Single edits to a minibinder against a Cryptococcaceae MPN domain-containing protein

The target was an MPN domain-containing protein from Cryptococcaceae, or possibly one domain of it.

Target sequence: MPSYSYSITDTAYSLPILHAAAQPSSTVIGVLLSSSSSQDSKQVVDDAVPILHHYTSLSPMMEAGLSIVGKYAEINHKRIVGVYVARDEGDGLPRVVERVWKILRESFEGAFALAIDNDKLAAGQPAYIPYLPTEASPYLLQAVPAASPTLLPEPFSITSQSLPASLLKVIREKKIHRGLRDFDDHLEDSSNDWLENSTIKHDLQMFI

Starting binder sequence: LSIAELNLLDRFLRFYVHGEGQEALRTARQIRRAAKRSGDPELLRNFQSFKELAIEDFGISAAEVERS

Modelled complex:
């Protein structure tokens, strides 16, 4: 089983957090992209695409969203490498996240899941709980044990150590999360830029 | 999937969320024909899922969705 490391850039770290902040009373789901080759042991996770906040229990919506993002990624020379979730209530991963992960694993052995930890988010700390299979359970996701409250556990890292606190401040002061759009929003109004979220990415450059 | 096939998936779901049952049905039939023509298992899975949505939410029979 190849060993991967994952370096999460500012964009890839920020978009799922903004998705959760935009929809604080809902479960949100989306995916993470990488421009790295699947043959590289070091994976740079450099983009994310928000998908659902309303139809999170309907498999057809997630499957169609995933197919569309897959084409988008291909055109932009990227791969879907992970799935993220922020739950409005409860622990662990919803079944839809596990199903998405199994799909991703067909194309990338190193596919992972990230759960947003609301307590770490509110504290301005790195707010992801990564999930990976183990050698003992190669078809099940398990949380990677935290080694430090202020760092993501190996093999995950973020590129900017100041980003978690800076992003929280920008959310509170500038409200940039209000402009974030996902596939659910697109289904209601097809003019939404849910695949790139160019306005959000511009705001991140300006304020982070 | 091709961009044309992805546009069909997107169109079905847009009709579905707006409650447009007859348009959703016509789109589901287009997806079924495209799946039969290509043999693509991903497209067939999407058709099966969309068929279930049409049956459950619009009261459309399985026979209606399966018509060419």

Every structure and binding outcome below was predicted by computation, and none was measured.

In round 1, L13Y was predicted to weaken binding severely relative to the starting design, which served as the baseline. L13, in the binder's first helix, had nestled against M61, F183 and L187 of the target, all hydrophobic side chains. With tyrosine there, the binder could not be placed reliably on the target, so there were no new contacts to examine. A rigid ring tipped with a hydroxyl was probably a poor match for a greasy patch that suited branched leucine. The edit was dropped.

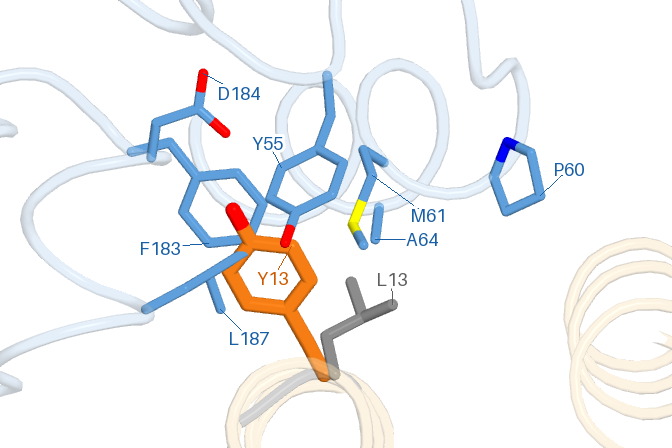
L13Y laid onto the baseline pose, with the old side chain in gray, the new one in orange, and target residues including M61, F183 and L187 in blue. Here and below, any dashes link polar atoms that lie close in one sampled model; the description keeps to bonds found in a majority of the models.

With Y16A in round 2, the modelled association of binder and target seemed to deteriorate sharply. Binder Y16 sat one helical turn beyond L13 and leaned on the same target methionine, M61. The alanine variant gave no dependable bound structure. Aromatic rings pair well with methionine, and cutting this one back to a methyl group presumably left M61 partly uncovered. Y16 stayed.

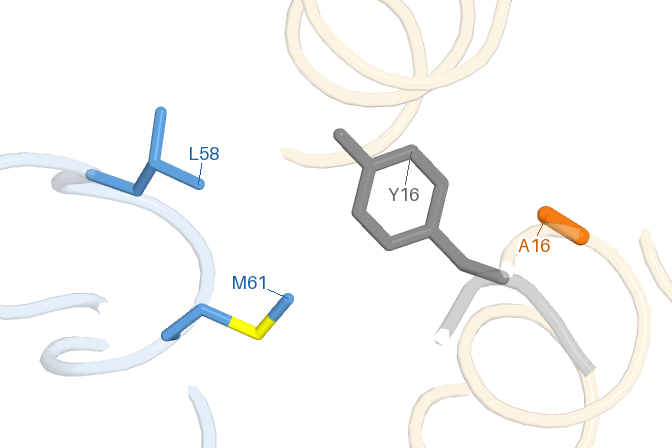
Y16A laid onto the baseline pose, beside target L58 and M61.

In round 3, the complex formed by the target and the binder bearing Y16V was predicted to be far looser than with the baseline. Again, no trustworthy arrangement of the two chains emerged. Valine offered more hydrophobic surface than alanine, but it was probably too short to replace the ring against target M61. Together, the two edits suggested that this position needed reach or a flat face as well as nonpolar character. The baseline was unchanged.

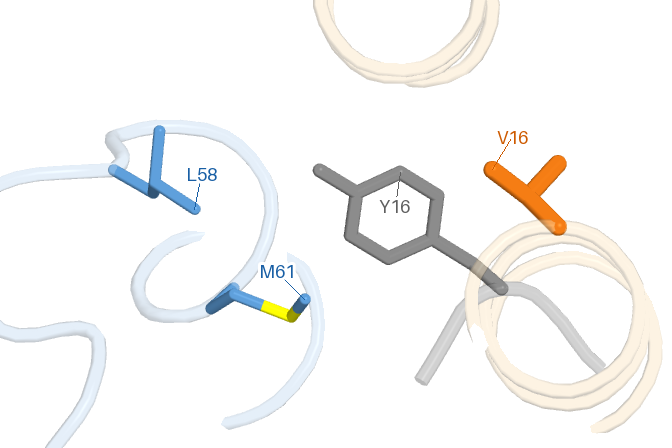
Y16V superimposed on the baseline pose, with target L58 and M61.

In round 4, the binder bearing L6R was expected to stick to the target much worse than the baseline. L6, early in the first helix, had rested against S67, I68 and K71 on a target helix, whereas the arginine variant found no convincing way to dock. The edit put a positive charge where leucine had covered target I68, and close to the like charge of target K71. Either could plausibly have done the damage, and leucine was kept.

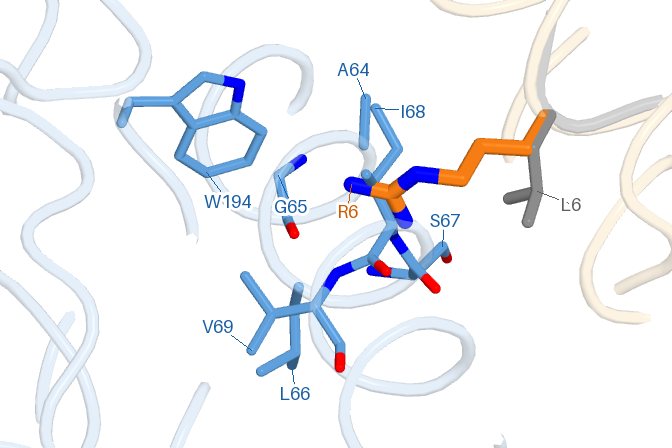
L6R laid onto the baseline pose, among target residues including A64, S67, I68 and W194.

In round 5, computed binding by the R14Y variant trailed that of the baseline. R14, in the first helix, had lain against target L187, which the tyrosine only grazed. Arginine is easy to think of as just a charge, but its flexible hydrocarbon stem can also cover a nonpolar neighbour. The stiffer tyrosine apparently could not follow that surface as closely, and it was not adopted.

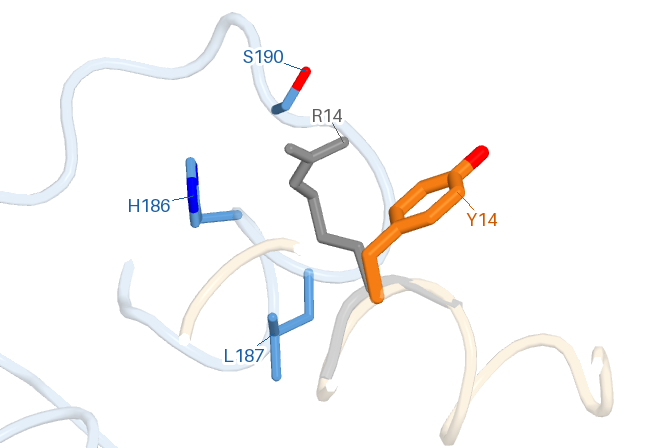
R14Y with target H186, L187 and S190.

Predicted affinity after D10S, in round 6, stood far below that of the baseline. D10, also in the first helix, had both pressed against target H186 and formed a hydrogen bond with it. The serine variant's placement was too uncertain to interpret. Serine can form hydrogen bonds too, but it is shorter and uncharged, so it likely could not engage the histidine as the carboxylate had. The edit was discarded.

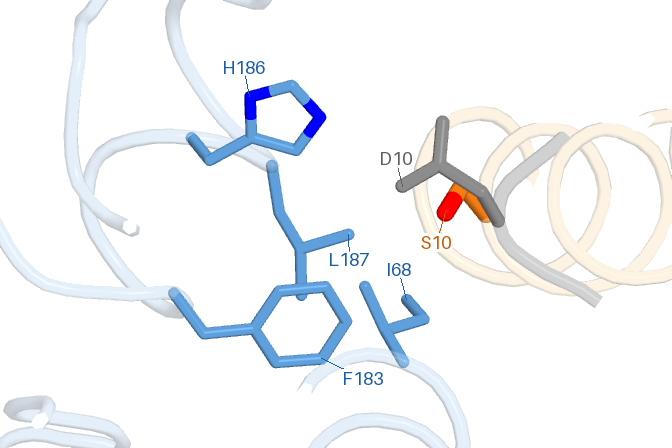
D10S with target I68, F183, H186 and L187.

In round 7, D10I weakened predicted binding. Isoleucine gave up both interactions with target H186 and settled against target I68 instead. Other contacts shifted too: binder I3 met target K71, binder R14 gained hydrogen bonds to the backbone of target H186 and L187, and binder H18 stopped resting on target E188. The new contacts may explain why isoleucine cost less than serine, but they apparently did not make up for what was lost. D10 remained.

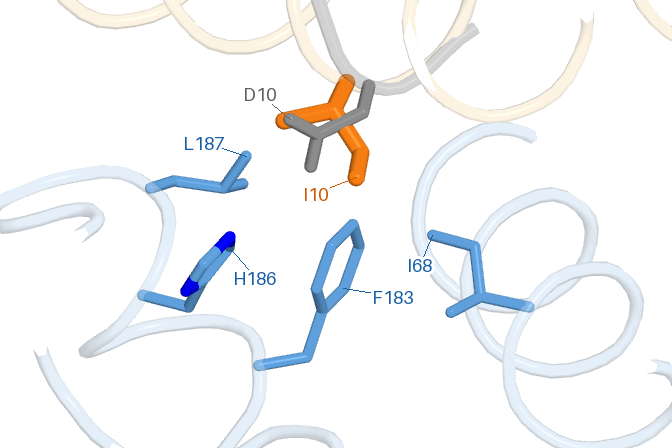
D10I alongside target I68, F183, H186 and L187.

With R45H in round 8, the computed association seemed to improve. R45, in the binder's third helix, had made no lasting contact with the target, while histidine formed a hydrogen bond to target E63. On charge alone, arginine would have looked the more natural partner for a glutamate. The shorter, less mobile histidine may simply have held its donor in a better place. R45H was carried forward into the new baseline.

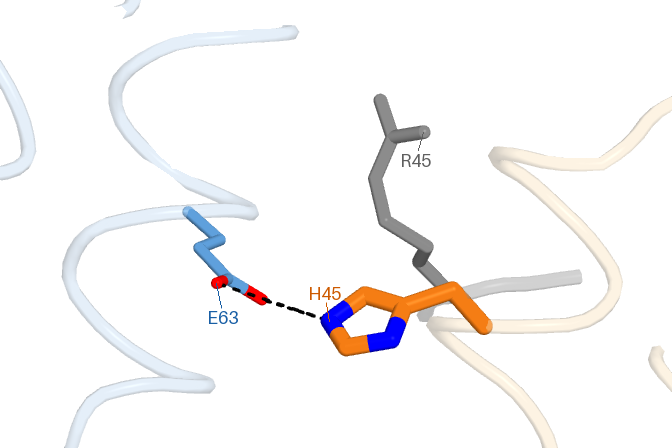
R45H next to target E63.

In round 9, the modelled complex with the binder bearing L13M was likely much looser than with the baseline. Methionine still touched target M61 and L187 and added A64, but it lost F183. Farther along the helix, binder H18 lost its hydrogen bond to the backbone of target E188. Although this looked like a conservative swap, the unbranched, more flexible chain seemed not to reproduce leucine's fit, suggesting that shape mattered here beyond hydrophobicity. L13 was retained.

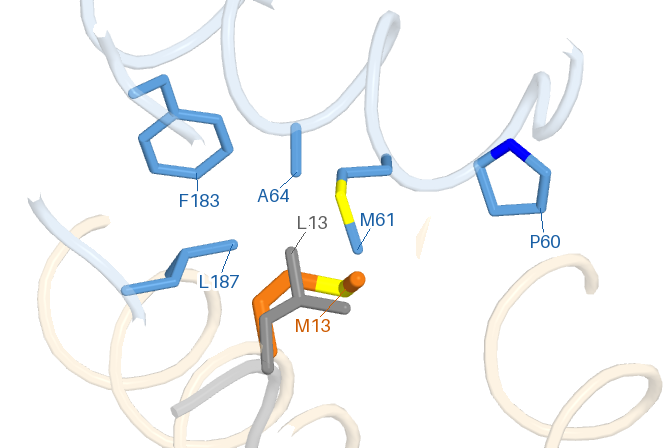
L13M with target P60, M61, A64, F183 and L187.

In round 10, the binder bearing F15H was predicted to stick to the target about as well as the baseline. Although position 15 lay in the first helix between two interface residues, neither phenylalanine nor histidine made a persistent target contact there. Consecutive side chains on a helix point about 100 degrees apart, so this one probably faced away from the binding surface. With nothing gained, the baseline kept F15.

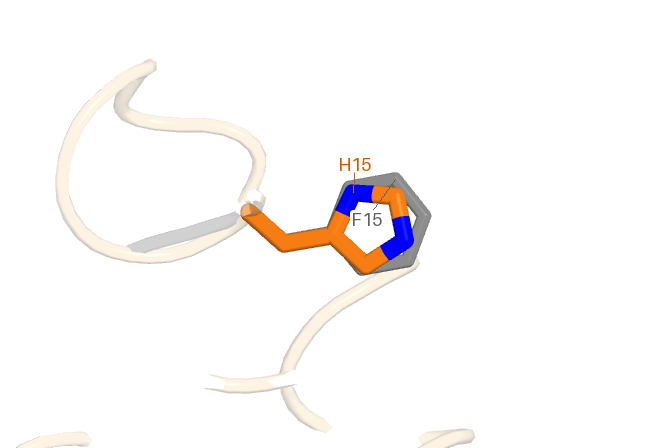
F15H, with no target residue close enough to be drawn.

In round 11, modelled binding by the L53Q variant fell far behind that of the baseline. L53, in the third helix, had joined binder S49 and F50 in covering target P60, whereas glutamine only brushed it. A proline ring presents a nonpolar face, and a polar amide was presumably a poor substitute for leucine's methyl groups against it. The edit was set aside.

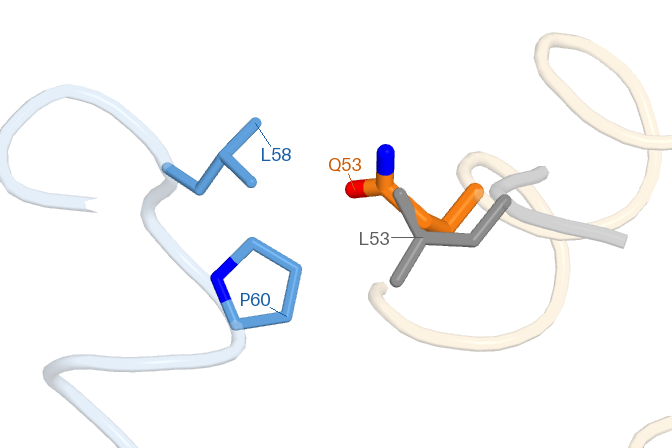
L53Q near target L58 and P60.

In round 12, L1F was computed to weaken binding. L1, in the loop at the binder's N-terminus, had formed a hydrogen bond to target K71 through its backbone. Phenylalanine lost that bond and lay against target S67, while binder E42 lost its own hydrogen bond to that serine. The ring may have drawn the terminus into a new position, trading polar interactions for a less useful contact. It was not kept.

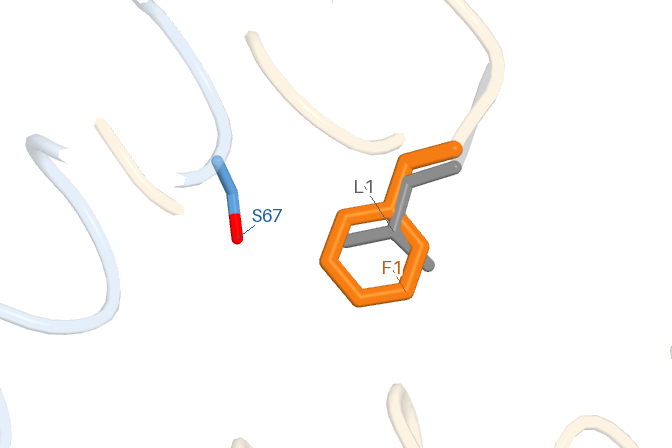
L1F beside target S67.

With L1M in round 13, the predicted association seemed to improve. Methionine preserved the backbone hydrogen bond to target K71, just as leucine had made it. A flexible chain may have been easier to accommodate there than phenylalanine's ring, but the contacts did not explain its advantage over leucine. L1M joined R45H in the baseline.

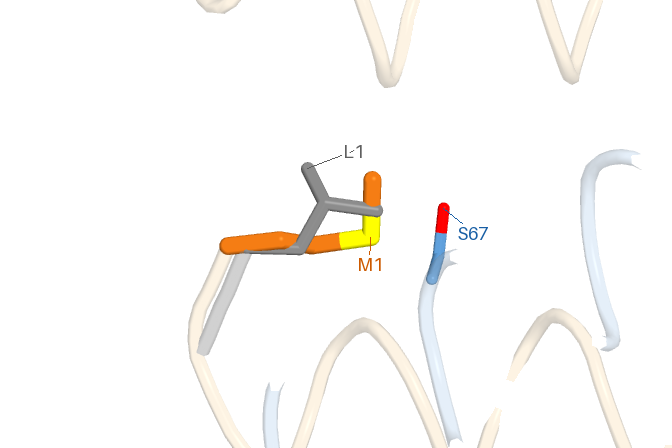
L1M beside target S67.

In round 14, the complex formed with the binder bearing N46H was predicted to be tighter than with the baseline. N46, in the third helix, had only skimmed target E63. Histidine fitted against target E63 and A64 and formed a hydrogen bond to target S67. Next door, binder H45 now also rested against E63. The imidazole ring probably suited this partly polar stretch because it supplied more surface than asparagine while still being able to form hydrogen bonds. N46H was added to the baseline.

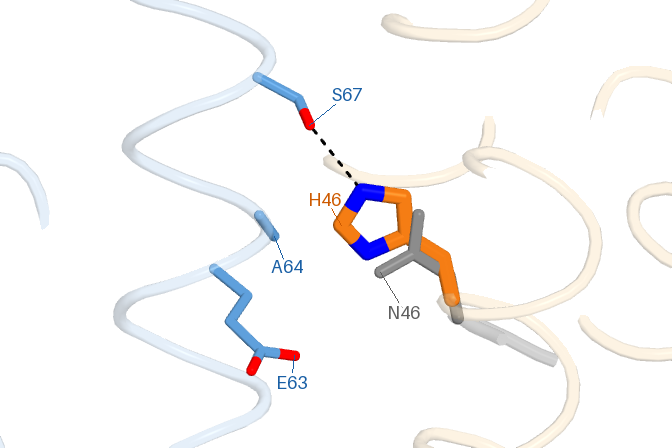
N46H with target E63, A64 and S67.

In round 15, the binder bearing L13W was expected to stick to the target less well than the baseline. Tryptophan spread across target L58, P60, M61, A64 and L187 but, like methionine, missed F183. Elsewhere, binder Y16 came off target M61, binder H18 lost its hydrogen bond to the backbone of target E188, and binder H45 no longer rested against target E63. The large ring seemed to win its contacts at the expense of other residues. Its penalty was milder than those of tyrosine and methionine against their own baselines, so bulk alone could not explain the preference for leucine. L13 stayed.

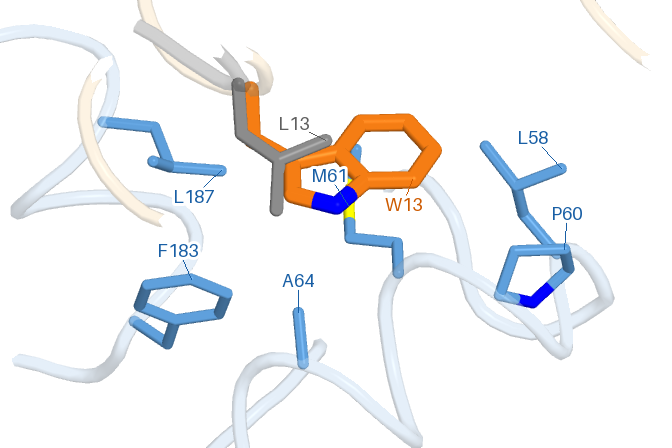
L13W among target L58, P60, M61, A64, F183 and L187.

In round 16, predicted binding by the E42A variant resembled that of the baseline. E42, in the third helix, had formed a hydrogen bond to target S67, and alanine had no consistent contact with the target. That bond may have been worth little because water competes for exposed polar groups, or because binder H46 already engaged the same serine. The edit was not carried forward.

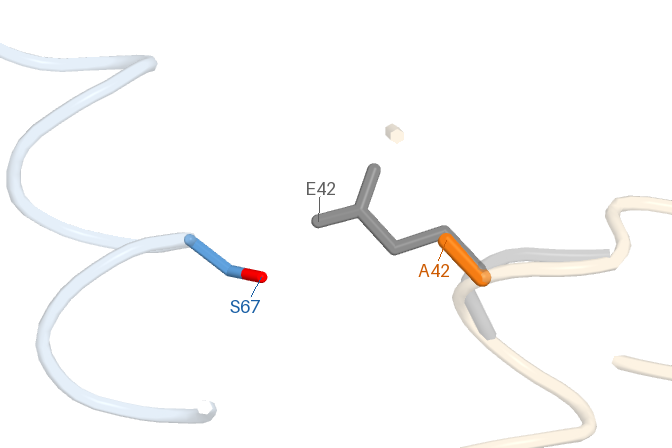
E42A near target S67.

The best design overall carried L1M, R45H and N46H. It was predicted to bind far better than the starting design, and its interface was modelled with confidence.

Final binder sequence: MSIAELNLLDRFLRFYVHGEGQEALRTARQIRRAAKRSGDPELLHHFQSFKELAIEDFGISAAEVERS

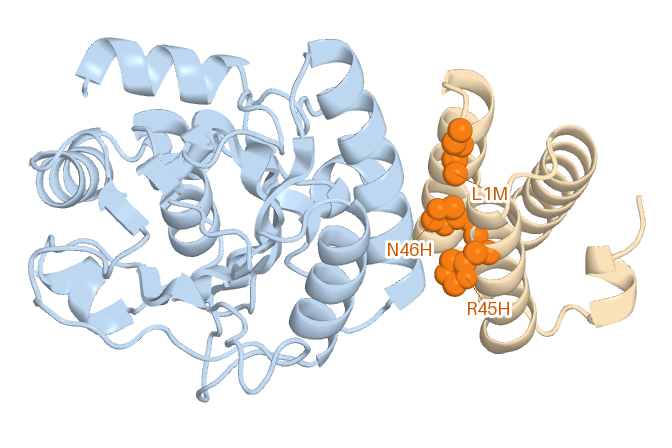
The whole final complex, with the target in pale blue, the binder in pale orange and the side chains changed by L1M, R45H and N46H as orange spheres.

Taken together, the predictions favored closely fitting side chains over the target's hydrophobic patches. On the binder's first helix, that meant leucine at 6 against target I68, leucine at 13 against target M61, F183 and L187, and a large side chain like tyrosine at 16 against target M61. Aspartate at 10 was preferred for target H186, and arginine at 14 for target L187. Binder V17 and H18 extended this face, though neither was varied.

On the third helix, the predictions favored leucine at 53 over target L58 and P60, and histidines at 45 and 46, which between them engaged target E63, A64 and S67. Methionine was preferred at binder position 1, although it was not among the final interface contacts, while positions 15 and 42 each tolerated the one edit tried. The changes to avoid, by these predictions, were putting charge or polarity in place of the leucines at 6 and 53, shrinking 16, giving up the carboxylate at 10, placing aromatic rings at 1 or 14, and reshaping 13, even with another hydrophobic residue.